# Fitting a helical minibinder to AlbC

The target was AlbC, a putative ABC transporter ATP-binding protein from Bacillales: MSILDIHDVSVWYERDNVILEQVDLHLEKGAVYGLLGVNGAGKTTLINTLTGVNRNFSGRFTLCGIEAEAGMPQKTSDQLKTHRYFAADYPLLFTEITAKDYVSFVHSLYQKDFSEQQFASLAEAFHFSKYINRRISELSLGNRQKVVLMTGLLLRAPLFILDEPLVGLDVESIEVFYQKMREYCEAGGTILFSSHLLDVVQRFCDYAAILHNKQIQKVIPIGEETDLRREFFEVIGHE

The starting design was a 76-residue minibinder: NKKIIYILKKMDKEAKRDKKKIDDDDKELQKIVKELIKALEKIIKKIENGDEPTVFEYNELLFTIEKYEREIRKKQ

This is the structural model for those sequences.
Amino acid sequence: MSILDIHDVSVWYERDNVILEQVDLHLEKGAVYGLLGVNGAGKTTLINTLTGVNRNFSGRFTLCGIEAEAGMPQKTSDQLKTHRYFAADYPLLFTEITAKDYVSFVHSLYQKDFSEQQFASLAEAFHFSKYINRRISELSLGNRQKVVLMTGLLLRAPLFILDEPLVGLDVESIEVFYQKMREYCEAGGTILFSSHLLDVVQRFCDYAAILHNKQIQKVIPIGEETDLRREFFEVIGHE
Amino acid sequence: NKKIIYILKKMDKEAKRDKKKIDDDDKELQKIVKELIKALEKIIKKIENGDEPTVFEYNELLFTIEKYEREIRKKQ
């Protein structure tokens, strides 16, 4: 069952500066997809296009049955926003409110009820309980990242999008997030996260979508026998 | 509710402080932070008047927050 279909999408930021060219990508519900590519390959550009930040694109994509293209009506854009949540690596704004206030506020933006009980349980799992009433400015970068991750896990949007999500997390917190990603997908959610790290994608994802030379070159199912490093080298070495 | 307006007012204060720090020559970031403040104040005034902000108003704020954060991240 498909959640996201990207059809013939090309993306630019400025006139004569094409960043992505004729991208096709298909995501199934209930899986973790890794968008794998070197820094500068266009991973963030693709995410910005899917989330509506960049509107300089041709082609179309469909999210949860809602078709999007450049120049789409505001009503369509509003519908798309309720079907995905994008988490940057950590919050840059609103650092003078507490972590709990931040999570609660984002629920309000998405018109979702905030459960203090569910947040407390998730915070316990992340060893974050003593920080829930701390101002974000007082948190380490790793703890700021946990705030963003917990927000997305609690919102339960059909598509959860992350850009390089594990930077700044310790090993124990990475393990917690991995378990929570599995639970998210078992409940019918889909996760798309960008990474330039082969080992991260191999360990955490069900599929790797390799972004190289402005296109998704290959989508690889990841299983016990998969050697993602070899597959990635074959794609970029063919160049 | 009372908690939401408290958060919005803190965010408005923080955005205004950020605006003072932005290079006058950075016209795109100046424009975005002004849009953010406008979106925040629109919602604050509506809640203070006893009205509930529309879906459109919340989405405008969300979009502006996302836009601002991505623009700031480019400069890091």

The site centered on a hydrophobic patch of target residues L93, F94, I97, F105 and L109, covered by binder helices 1 and 3. Helix 3 also reached a charged rim at target D78, K81 and R84, and continued toward target N48, V53 and D89.

All structures and outcomes here were computed rather than measured, and real binding may differ. Each candidate was made from the working design, the best so far, and compared with it.

## The central patch and its rim

Following Y6K+I7Q, predicted binding was far worse than for the starting design. The candidate could not be placed reliably on the target. Binder I7 had rested against target I97, D101 and F105, whereas binder Y6 only grazed D101. A polar glutamine on that largely oily surface was the likelier cause, although the edits were not separated.

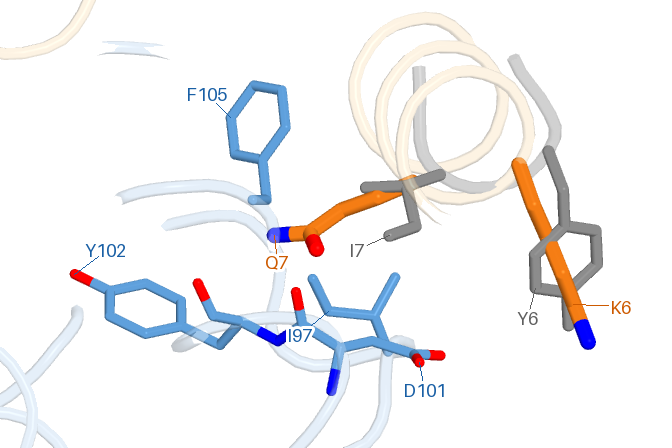
I7Q and Y6K laid onto the earlier design's pose near target I97, D101 and F105, with old side chains gray, new ones orange and target residues blue. Only one of the repeated predictions is pictured each time, with dashes for its possible hydrogen bonds; the text counts only contacts that most of the models share.

The binder was changed by E14V+N59H, with no net effect on modelled binding. Valine gave up hydrogen bonds to target F94 and T95 for packing against L93 and E96. Histidine lost the hydrogen bonds to target D78 and K81 and lay against K81 and T82. New packing may have offset the lost bonds.

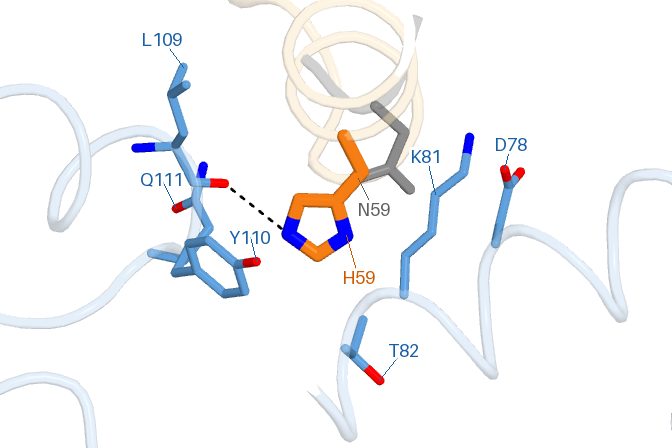
N59H beside target D78, K81 and T82.

Against the target, the F63W candidate was predicted to perform on par with the working design. Phenylalanine had met only target K81, while tryptophan also reached T51, G52 and S77 and hydrogen-bonded to D78. This wider footprint brought no evident benefit, and the edit was not kept.

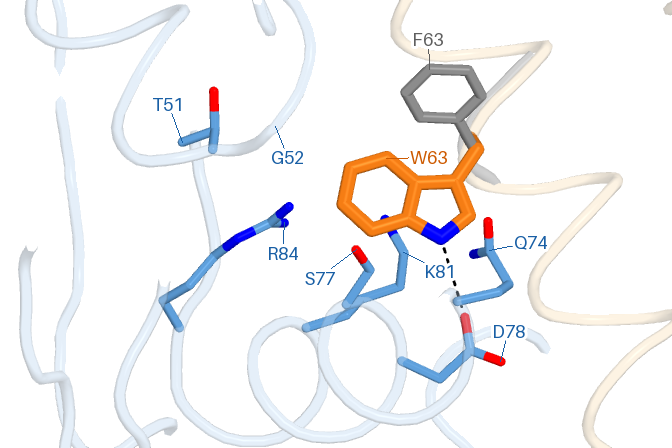
F63W among target T51, G52, S77, D78 and K81.

The computed outcome of I65E+E69D was a large loss of binding. No dependable complex emerged. Binder I65 had covered target F94, and binder E69 had hydrogen-bonded to the backbone of target L92 and L93. Burying a charge at position 65 was plausibly costly, though the shorter aspartate may have contributed.

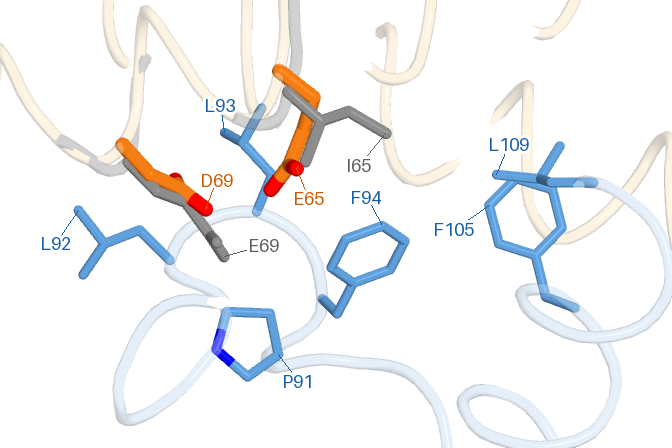
I65E and E69D near target L92, L93, F94 and F105.

Relative to the working design, Y68I+E69A seemed to leave predicted complex formation unaffected. Isoleucine still touched target L93, while alanine lost the backbone hydrogen bonds to target L92 and L93. Those bonds therefore looked dispensable, which pointed to I65E as the previous candidate's main problem. The starting design remained in place.

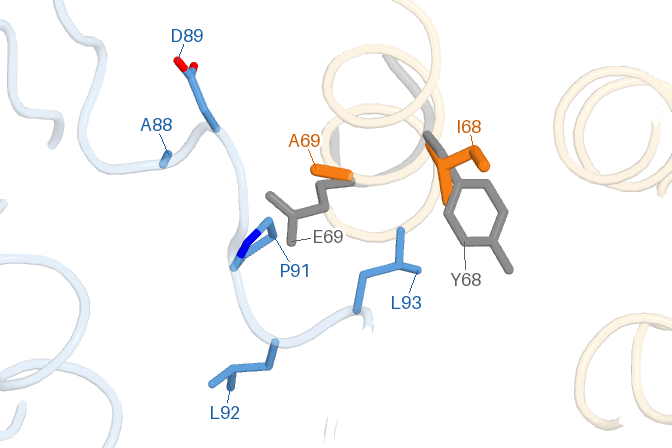
E69A and Y68I near target A88, D89, L92 and L93.

## Helix 1 and the neighboring helix 3 contacts

Following I4L, the target was expected to be bound better, and this candidate became the working design. Isoleucine had scarcely reached target S108, whereas leucine packed against it. Branching farther from the backbone probably improved the fit, even though a distant salt bridge from binder R73 to target D89 was lost in this model.

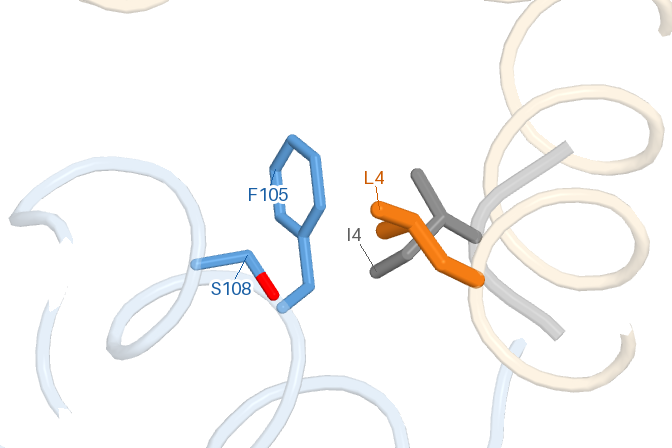
I4L beside target F105 and S108.

Changing the binder by K10F+E66K+Y68A had no net effect on predicted binding. Phenylalanine added contact with target E96, the charge reversal removed a salt bridge to target R84, and alanine largely withdrew from target L93. Either the lost contacts mattered little or gains masked their loss.

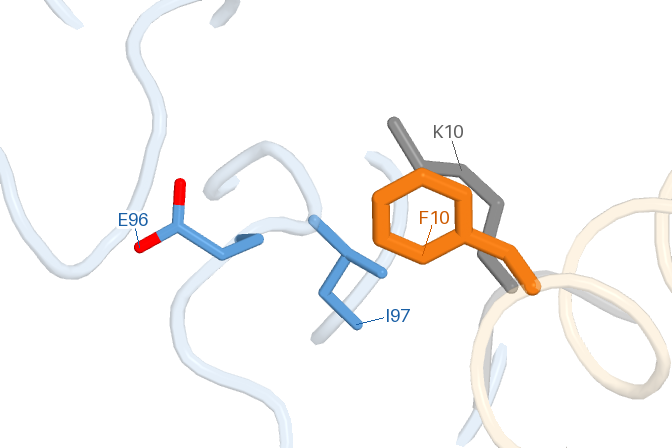
K10F beside target E96 and I97.

The M11I+F63H candidate performed better than the working design in the prediction, and both edits were carried forward. Isoleucine kept methionine's contacts with target F94 and F105 and added I97, while histidine loosened the contact with target K81. A less flexible hydrophobic side chain may have suited the patch, but neither edit was tested alone.

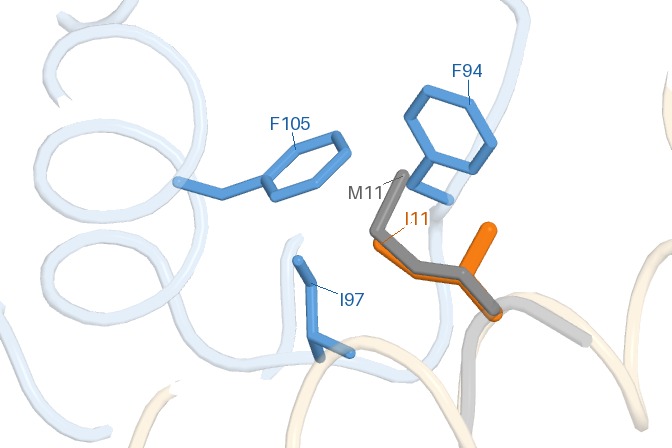
M11I against target F94, I97 and F105.

The outcome of E14N+V55S was no real change in computed binding. Asparagine replaced glutamate's hydrogen bonds to target F94, T95 and E96 with bonding to the L93 backbone. Serine hydrogen-bonded to target Q111, where valine had packed. Both positions appeared to accept different chemistries.

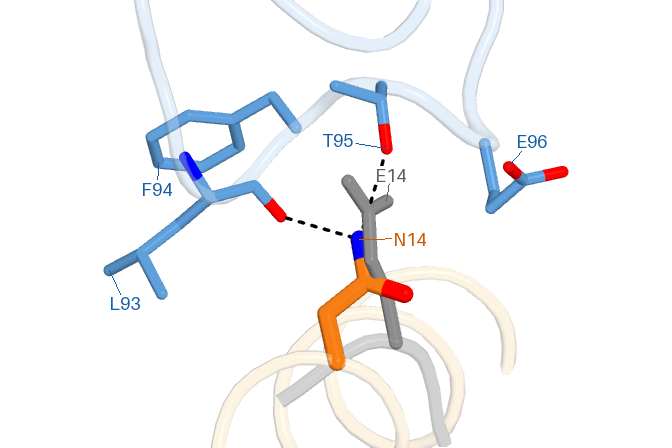
E14N along target L93, F94, T95 and E96.

Relative to the working design, E14V+R73H seemed to favor modelled complex formation, and the pair was kept. Valine again traded hydrogen bonds for packing against target L93 and E96, and binder R17 gained a salt bridge to target E96. Histidine exchanged a salt bridge with target D89 for packing there and at Y90, whose backbone it hydrogen-bonded. Removing an acid beside target E96 may have helped, but E14V had been neutral alongside N59H, so the credit remained uncertain.

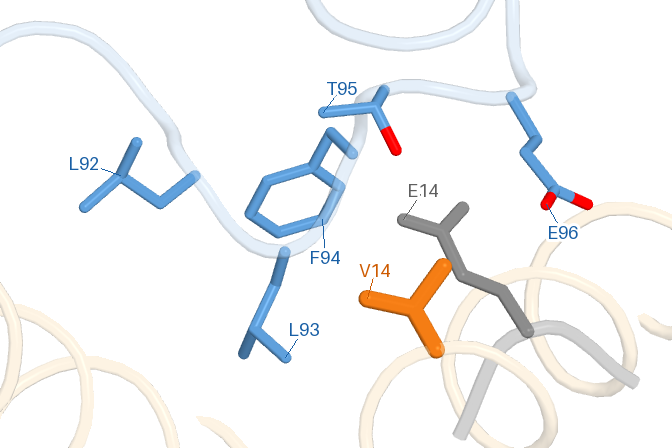
E14V near target L93, T95 and E96.

## Helix 3 from rim to loops, and the patch between

Following V55T+N59M, the target was predicted to be bound about as well as by the working design. Threonine formed a hydrogen bond to target Q111. Methionine lost the hydrogen bonds to target D78 and K81 but packed against both and T82.

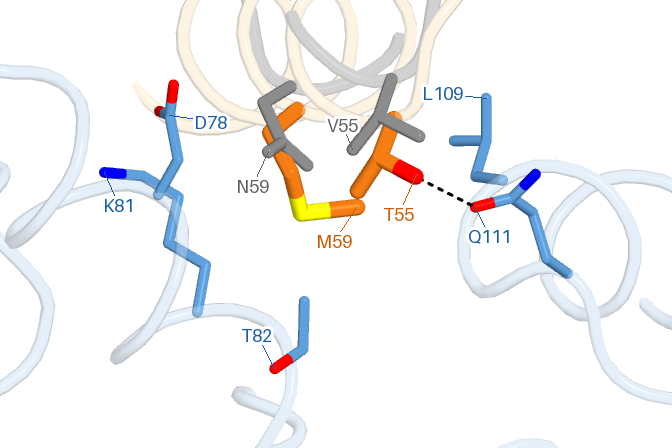
N59M and V55T near target D78, K81, T82 and Q111.

The binder was changed by N59M alone, and modelled binding was impaired. Methionine spread across target K81, T82, L109 and Y110, while the hydrogen bonds to D78 and K81 disappeared. Packing apparently did not repay that loss in this background, and the comparison suggested that V55T had compensated in the previous candidate.

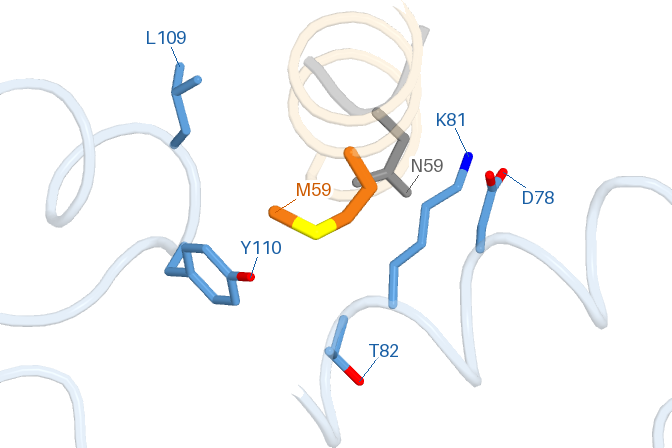
N59M among target D78, K81, T82, L109 and Y110.

Against the target, the L8V+L36P+L61S candidate was expected to perform worse than the working design. The shorter valine lost target F105, and serine hardly reached target L109. Proline still touched target L93 but could have strained binder helix 2. Thinner hydrophobic cover and a disturbed helix were both plausible causes.

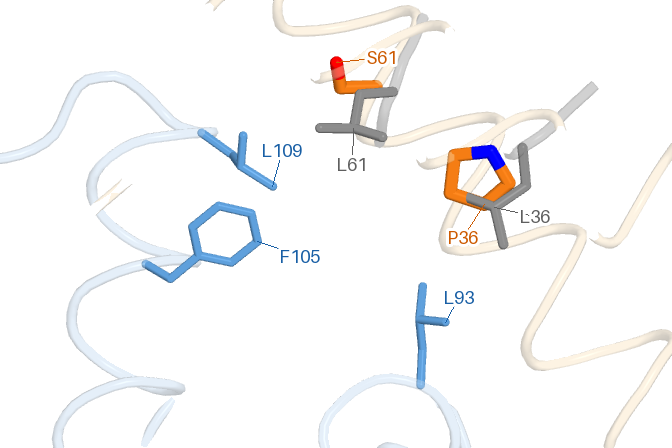
L36P and L61S near target L93, F105 and L109.

The predicted outcome of L40M+E69G+R70Y was a gain in binding, making this the working design. Binder R70 had met target F86 and D163. Tyrosine instead lay against target N48, V53 and N54 and hydrogen-bonded to N54. Glycine surrendered the backbone bonds to target L92 and L93, and binder position 40 made no lasting target contact before or after. A ring with a polar tip plausibly suited this mixed surface, although its contribution was not isolated.

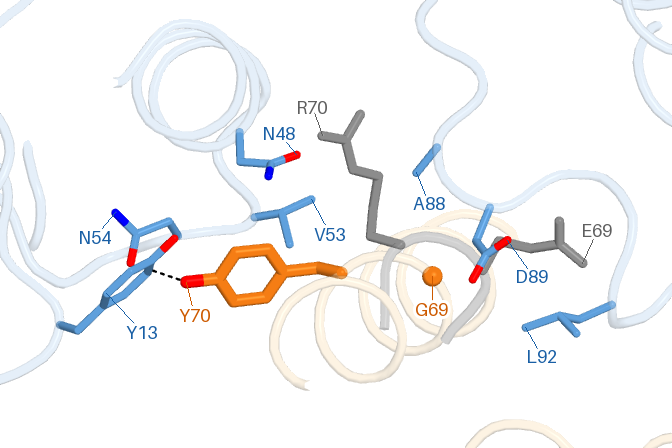
R70Y and E69G near target N48, V53, N54, A88 and L92.

Relative to this working design, N59M seemed to leave computed complex formation unaffected. Methionine packed against target D78, K81 and T82. Binder N59 had by now only touched target D78, without hydrogen bonds, which may explain why replacing it cost less than before.

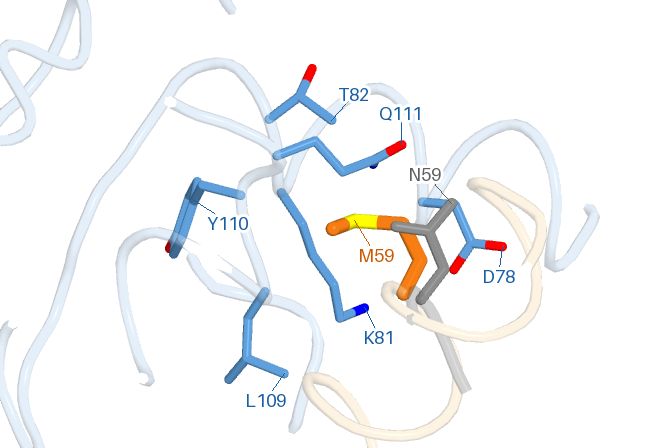
N59M beside target D78, K81 and T82.

Following I11M+V55S+Y70P, the target was predicted to be bound less well. Methionine retained contact with target L93, F94 and F105, and serine hydrogen-bonded to target Q111. Proline lost most of tyrosine's packing and its bond to target N54. That loss, perhaps with distortion of binder helix 3, was the likeliest cause among edits made together.

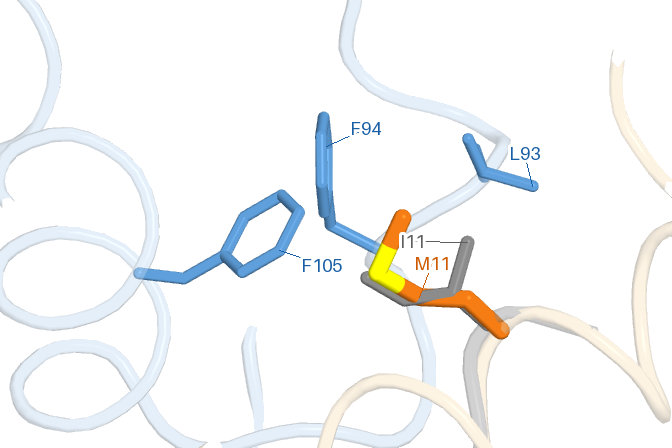
I11M against target L93, F94 and F105.

The binder was changed by K9R+N59M, with no net effect on expected binding. Neither side chain at binder position 9 engaged the target steadily. Methionine again extended the contact from target D78 to K81 and T82 without evident benefit, and neither edit was kept.

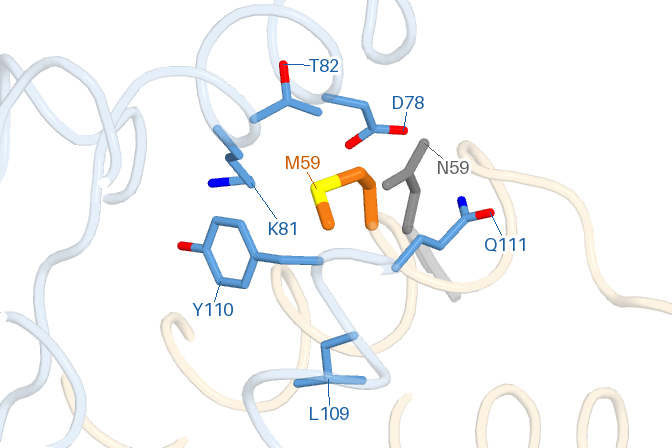
N59M with target D78, K81, T82 and Q111.

## The whole interface

The best design carried I4L+M11I+E14V+L40M+F63H+E69G+R70Y+R73H and was predicted to bind far better than the start, with a confidently modelled interface.

Its sequence was: NKKLIYILKKIDKVAKRDKKKIDDDDKELQKIVKELIKAMEKIIKKIENGDEPTVFEYNELLHTIEKYGYEIHKKQ

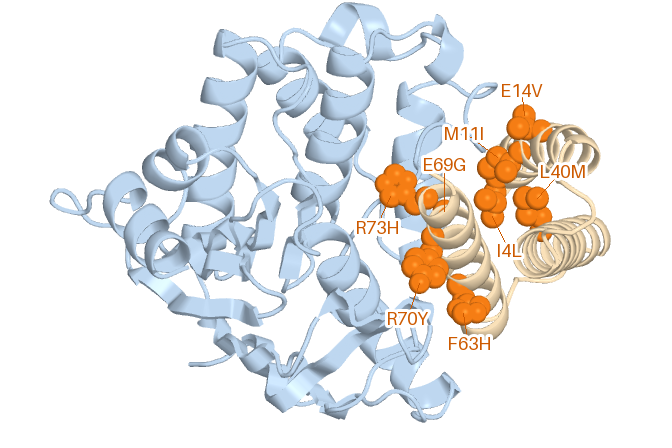
The whole final complex, with the target pale blue, the binder pale orange and side chains that differ from the start as orange spheres.

The predictions favored continuous hydrophobic cover of target L93, F94, I97, F105 and L109, supplied by binder L4, I7, L8, I11, L36, L61 and I65. Leucine at position 4 was the only improvement isolated as a single edit. Isoleucine at 11, valine at 14 and a tyrosine at 70 reaching target N54 were each favored in combination with other edits.

Around that core, binder K3 and E66 paired with target D101 and R84, although the latter bridge appeared replaceable. Binder positions 55, 63, 68 and 69 accepted varied side chains, and no replacement improved on asparagine at 59. The predictions disfavored candidates that put polar or charged residues at 7, 61 or 65, shortened L8, or introduced proline into a helix. Extra contact at the charged rim was not enough by itself to improve predicted binding.